A binder for this site has to solve a mixed chemical problem: cover exposed hydrophobic side chains, accommodate nearby charges of both signs, and meet a glycine-ended tail that offers little but backbone. The target is the molybdopterin synthase sulfur carrier subunit from Gammaproteobacteria, and the binder is an antibody Fv. All interfaces here are computer models, and every effect on binding is predicted from them, not measured.

Target sequence: MACIKFFASLREQLKCAEMEIHIPSNADVTWLIEHLVSQHSDWQEALQRKDLLVAVNQTLCSKQAPISNTDEIALFPPVTGG

Starting Fv: VH: QVQLTESGPGLVAPSQSLSITCTVSGFSIADSFVHWVRQPPGKGLEWLVVILTEGISAYNSALKSRLSISKDNSKSQVFLKMNSLQTDDTAMYYCARAEDDVYWGQGTTLTVSS VL: DIELTQSPATLSVTPGDSVSLSCRASQSIDDSLHWYQQKSHESPRLLIKYVSQLMSGIPSRFSGSGSGTDFTLSINSVETEDFGMYFCQQHDYDEVTFGGGTKLEIK

Binder residues carry H: for the heavy chain or L: for the light chain, and target residues have no prefix. Numbering runs sequentially along each chain, not by an antibody scheme.

What happens with H:G55K in CDR-H2 and H:E99D in CDR-H3? Predicted binding is stronger, and this mutant becomes the best design so far. H:Lys55 rests against Gln58, where glycine made no lasting contact. H:Asp99, like the glutamate before it, only grazes the tail. L:His91 also gains a hydrogen bond to Asp51, and L:Tyr93 one to the Cys61 backbone. Either replacement could be responsible.

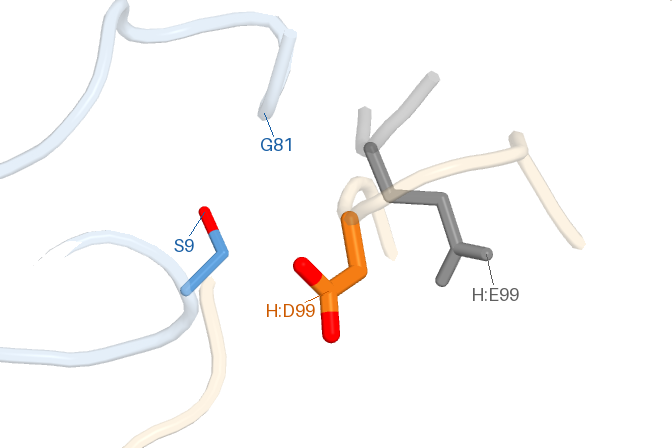
H:E99D near Ser9 and Gly81, with the old side chain gray, the new one orange and target residues blue. Here and below, any dashes link polar atoms that lie close in one sampled model; some don't hold up in repeat predictions, and the text doesn't count them.

How do H:I56Y, H:A98P and, in CDR-L1, L:D30R fare together? The mutant scores far below the best design so far. H:Ile56 lay against Gln58, Leu60 and Phe76; tyrosine gives up Leu60 and reaches Ala74 and Glu72. Proline keeps the alanine's contact with Thr80, while L:Arg30 replaces a salt bridge to Lys50 with contact between two positive residues. The bulkier ring and the reversed charge are both plausible costs.

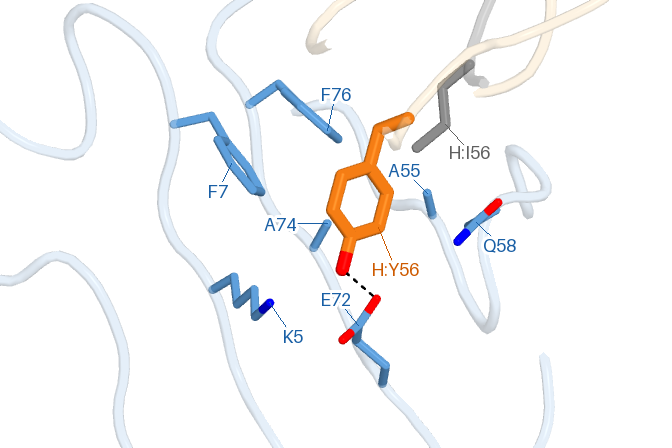
H:I56Y with target residues including Gln58, Glu72, Ala74 and Phe76.

What about L:Y93G and L:V96S, both in CDR-L3? The calculation disfavors them. Glycine loses the tyrosine's packing on Leu53 and Cys61 and its hydrogen bond to the Cys61 backbone. Serine loses the valine's contact with Val79. Less cover for these hydrophobic residues probably contributes.

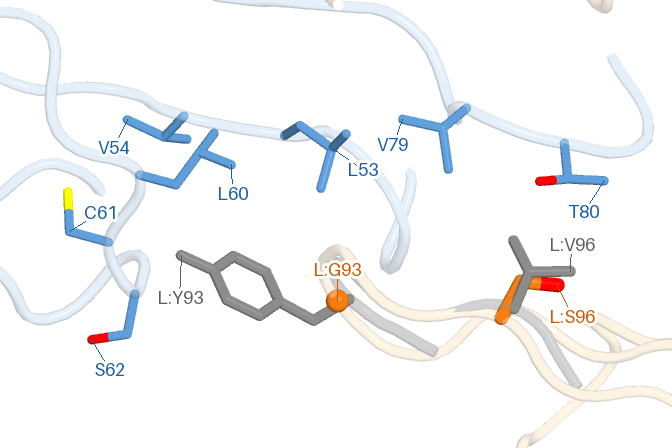
L:Y93G and L:V96S near Leu53, Cys61 and Val79.

Does pairing H:S57N with L:Y50F in CDR-L2 change the picture? Predicted binding is much weaker. H:57 only brushes Leu60 as either residue. L:Tyr50 hydrogen-bonded to Arg49 and Asp51, whereas phenylalanine, lacking the hydroxyl, merely lies against Asp51. The binder also shifts on the target. This charged loop seems to suit a ring with a polar tip.

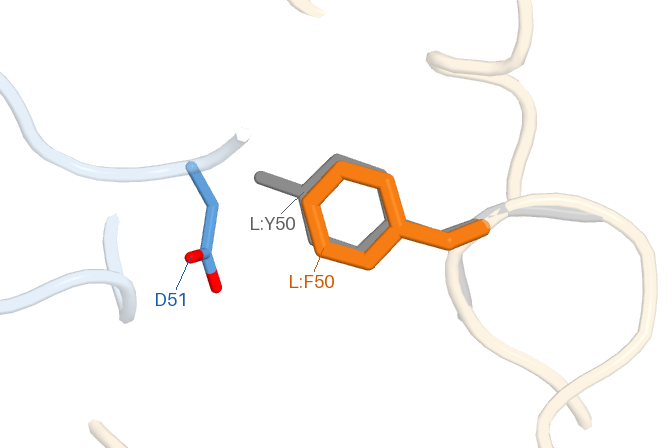
L:Y50F beside Asp51, with the old binder laid onto the new pose.

How does the calculation judge L:Y50N with L:H91R in CDR-L3? This mutant scores below the best design so far. Asparagine is polar but apparently too short to reach Arg49 and Asp51. L:Arg91 keeps the histidine's contact with Val79 but loses Thr80 and the hydrogen bond to Asp51. An opposite charge does not guarantee a salt bridge.

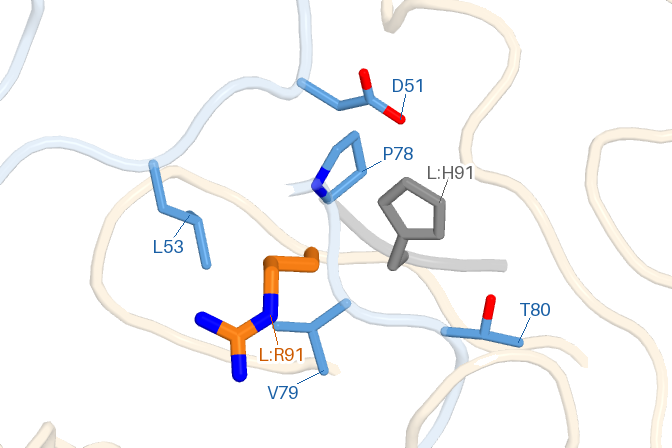
L:H91R near Asp51, Val79 and Thr80.

What follows from H:I56V plus H:D100Y in CDR-H3? The pair is favored by the calculation, and both replacements are carried forward. Valine keeps Gln58, Leu60 and Phe76 and adds Ala55. H:Tyr100 lies against Ser9, where aspartate had no lasting contact. H:Ala98 gains a backbone hydrogen bond with Gly81, though L:Tyr50 loses its bond to Asp51. A snugger fit at either position could explain the gain.

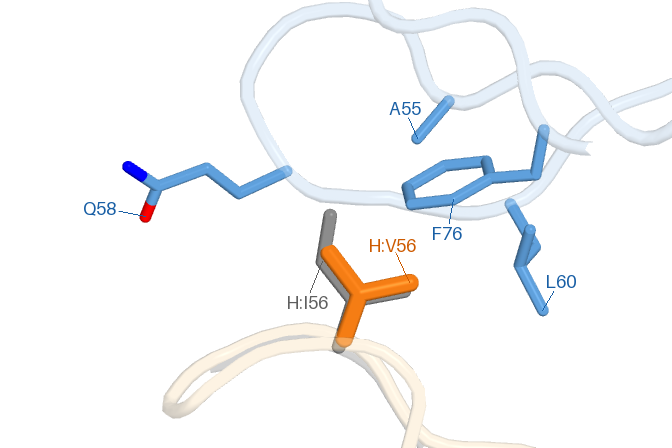
H:I56V among Ala55, Gln58, Leu60 and Phe76.

Where do L:S32A in CDR-L1 and L:H91S leave the design? Predicted binding is weaker. Alanine loses the serine's faint contact with Asp51. L:Ser91 hydrogen-bonds to Thr80 but gives up Asp51 and Val79, and light-chain contacts with Gly82 disappear. Histidine may be useful because it spans the acidic loop and the tail, as neither serine nor arginine does.

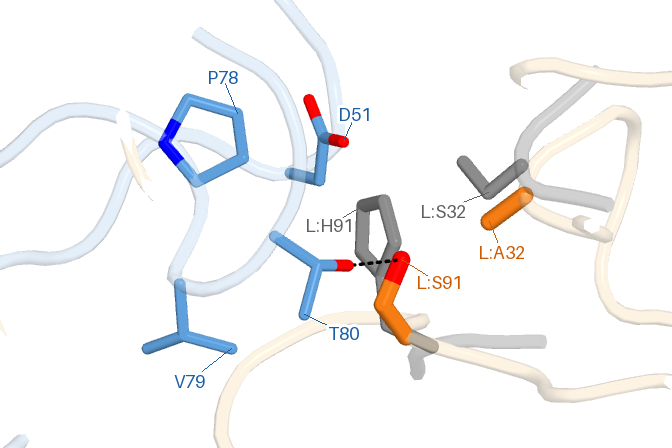
L:H91S and L:S32A near Asp51, Val79 and Thr80.

What is the effect of H:L52P in CDR-H2 with L:S32T and L:Y50V? The calculation strongly disfavors this mutant. Proline still touches Phe76 and threonine packs against Asp51, but valine loses the tyrosine's contact with Gly81. The binder moves, and hydrogen bonds to the backbone of Val79 and Gly81 are lost. Proline may distort its loop, though the shortened L:50 is also a suspect.

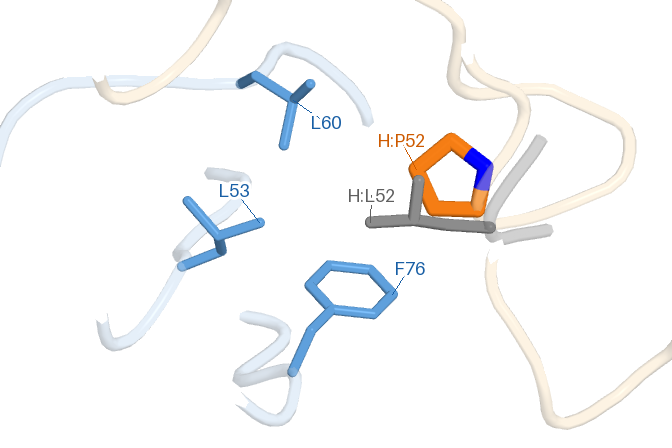
H:L52P near Leu53, Leu60 and Phe76.

How does H:D31E in CDR-H1 perform alongside L:D30L? Predicted binding is about the same, and neither replacement is kept. Glutamate preserves the aspartate's salt bridge to Arg11. Leucine trades the salt bridge with Lys50 for packing against it, so that charge pair appears dispensable here.

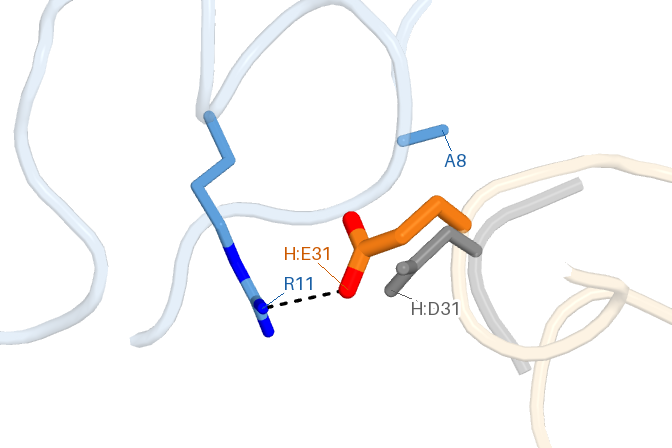
H:D31E near Ala8 and Arg11.

And H:D31P with H:V50I in CDR-H2? The mutant scores well below the best design so far. Proline cannot pair with Arg11 and just grazes Ala8. Isoleucine presses more closely on Val79 than valine did, but H:His35 loses its hydrogen bond to that residue's backbone. The missing charge, a stiffened loop or crowding at Val79 could each contribute.

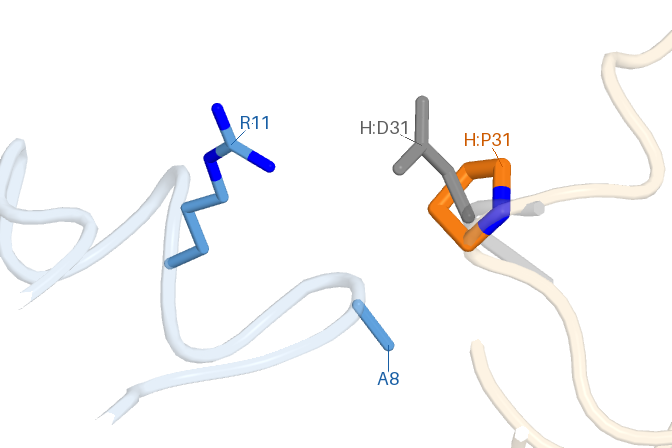
H:D31P near Ala8 and Arg11.

What comes of H:V56A with L:E95G in CDR-L3? Predicted binding is far weaker. Alanine retains only a trace of contact with Gln58, giving up Ala55, Leu60 and Phe76, and the binder repositions. L:95 is marginal before and after, brushing first Val79 and then Leu60. Too little side chain at H:56 is the more visible explanation, although glycine may also loosen CDR-L3.

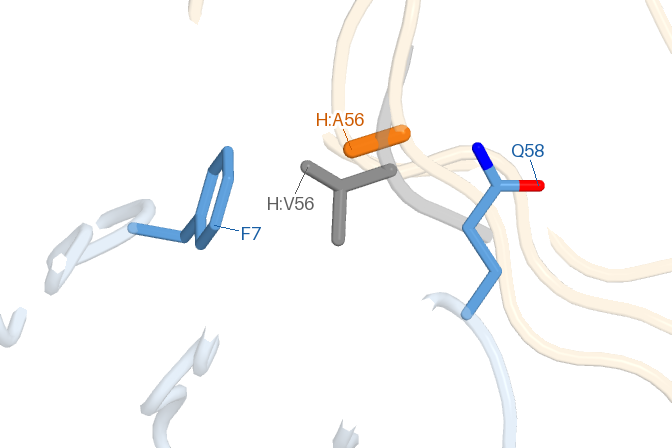
H:V56A near Phe7 and Gln58, with the old binder laid onto the new pose.

How do H:D99E and L:E95S compare with the best design so far? They score below it. H:99 skims Ala8 and Ser9 as either acid, and serine loses the glutamate's faint touch on Val79. These contacts explain little. The effect may be indirect, since L:Tyr93 loses its hydrogen bonds to the backbone of Val54 and Cys61.

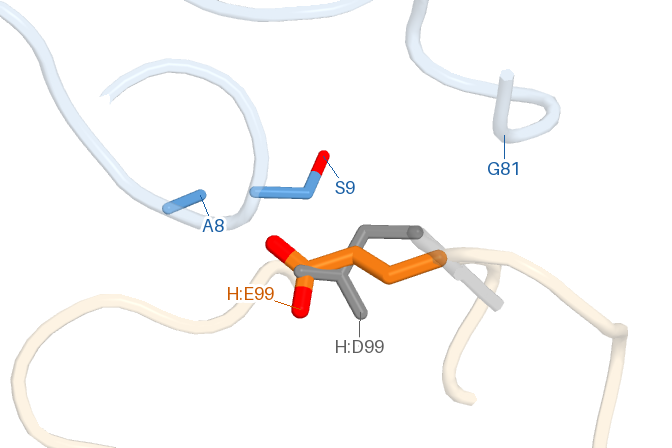
H:D99E near Ala8, Ser9 and Gly81.

What does the calculation make of H:S57Q, L:Y50K and L:Y93V? It disfavors them heavily. H:57 still only brushes Leu60. L:Lys50 gives up Gly81 and brings positive charge near Arg49, probably an unwelcome pairing. L:Val93 scarcely reaches Leu53 and Cys61 and cannot make the tyrosine's hydrogen bonds to the target backbone.

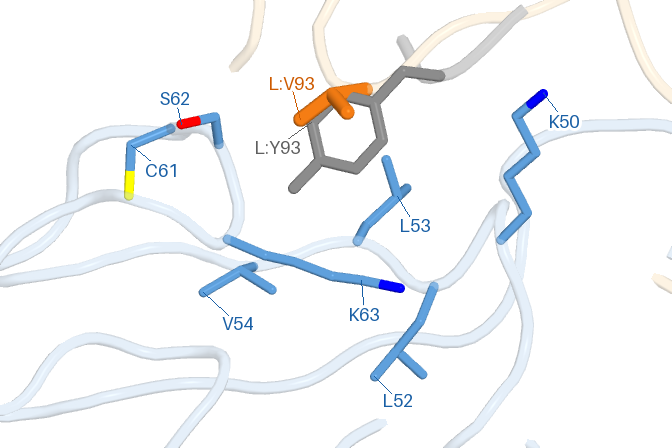
L:Y93V near Leu53, Val54 and Cys61.

How does a mutant carrying H:V56S, L:S32G and L:E95D behave? Its predicted binding is much weaker. H:Ser56 leaves the valine's hydrophobic patch for Phe7, L:Gly32 loses touch with Asp51, and L:95 again slips from the edge of Val79 to Leu60. The binder shifts, and H:Phe33 and H:His35 lose their packing and hydrogen bond, respectively, at Val79. A small polar residue at H:56 seems a poor substitute for valine.

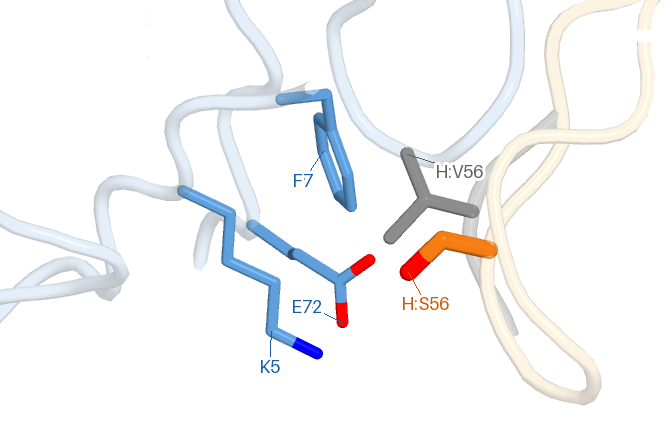
H:V56S near Phe7, with the old binder laid onto the new pose.

What results from H:D99K, L:S32F and, in CDR-L3, L:D94A? The mutant scores above the best design so far and takes its place. Where aspartate only skimmed the surface, H:Lys99 packs on Ser9 and forms a salt bridge with Glu12, despite nearby Arg11. L:Phe32 covers Lys50 and Asp51, which serine hardly reached. L:94 stays peripheral, but alanine removes a charge beside Leu53 and Leu60. Some contacts with Gly81 and Gly82 are lost, and the credit cannot be divided among the replacements.

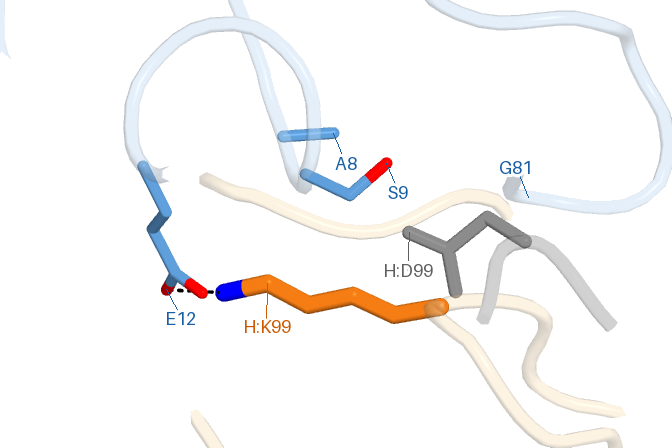
H:D99K near Ala8, Ser9, Glu12 and Gly81.

What happens when H:I29M in CDR-H1 joins H:K99D and L:Y93T? Predicted binding is essentially unchanged, and the replacements are not kept. H:29 makes no lasting contact either way. H:Asp99 gives up the Glu12 salt bridge but forms backbone hydrogen bonds with Gly81 and Gly82. L:Thr93 loses the tyrosine's hydrogen bonds and most of its packing. A closer hold on the tail may compensate, so neither H:Lys99 nor L:Tyr93 looks indispensable.

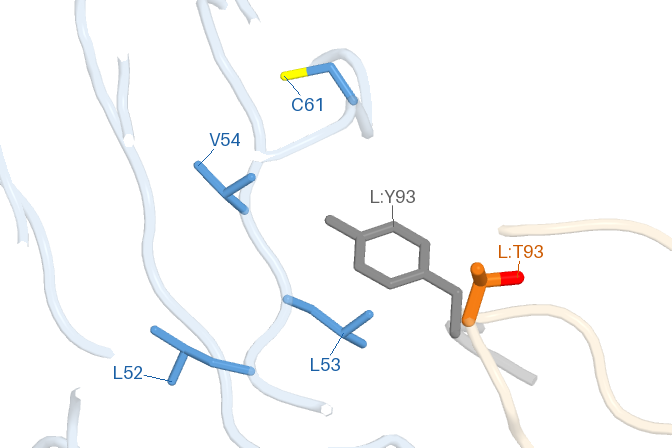
L:Y93T near Leu53, Val54 and Cys61.

The best design overall carries H:G55K, H:I56V, H:E99K, H:D100Y, L:S32F and L:D94A. Its predicted binding is far stronger than that of the start, and its interface is modelled with confidence.

Final Fv: VH: QVQLTESGPGLVAPSQSLSITCTVSGFSIADSFVHWVRQPPGKGLEWLVVILTEKVSAYNSALKSRLSISKDNSKSQVFLKMNSLQTDDTAMYYCARAKYDVYWGQGTTLTVSS VL: DIELTQSPATLSVTPGDSVSLSCRASQSIDDFLHWYQQKSHESPRLLIKYVSQLMSGIPSRFSGSGSGTDFTLSINSVETEDFGMYFCQQHDYAEVTFGGGTKLEIK

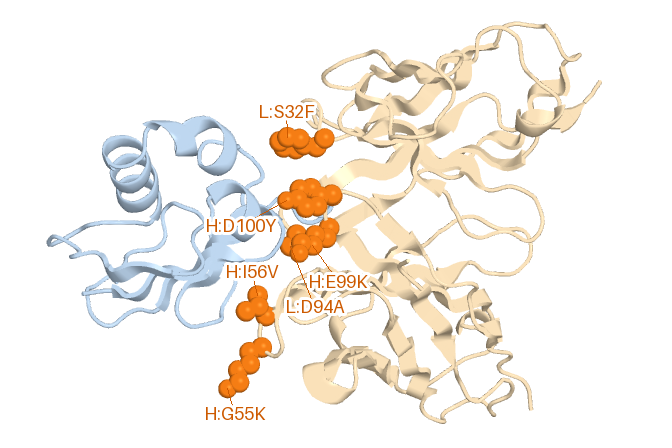
The final complex, with the target pale blue, the binder pale orange and side chains that differ from the start as orange spheres.

The predictions favor hydrophobic cover for Leu60, Phe76 and Val79, supplied by H:Phe33, H:Leu52 and a medium-sized branched residue at H:56. They also favor polar aromatic side chains around the rim: H:His35 bonding to the Val79 backbone, L:His91 spanning Asp51 and the tail, and L:Tyr50 reaching Arg49 and Asp51. L:Tyr93 suits Leu53 and the backbone of Val54 and Cys61, though threonine is tolerated in one combination.

At the edges, the favored designs place an acid at H:31 opposite Arg11, and the best adds rings at H:100 and L:32 to cover Ser9 and the Lys50 loop. H:99 can work through either a salt bridge to Glu12 or backbone bonds to the tail.

The calculation disfavors mutants with tiny or bulky residues at H:56, substitutes for L:Tyr50, L:His91 or L:Glu95, prolines in the heavy-chain loops, or positive charges facing Arg49 and Lys50. Because every replacement is tested in combination, each of these preferences is an inference.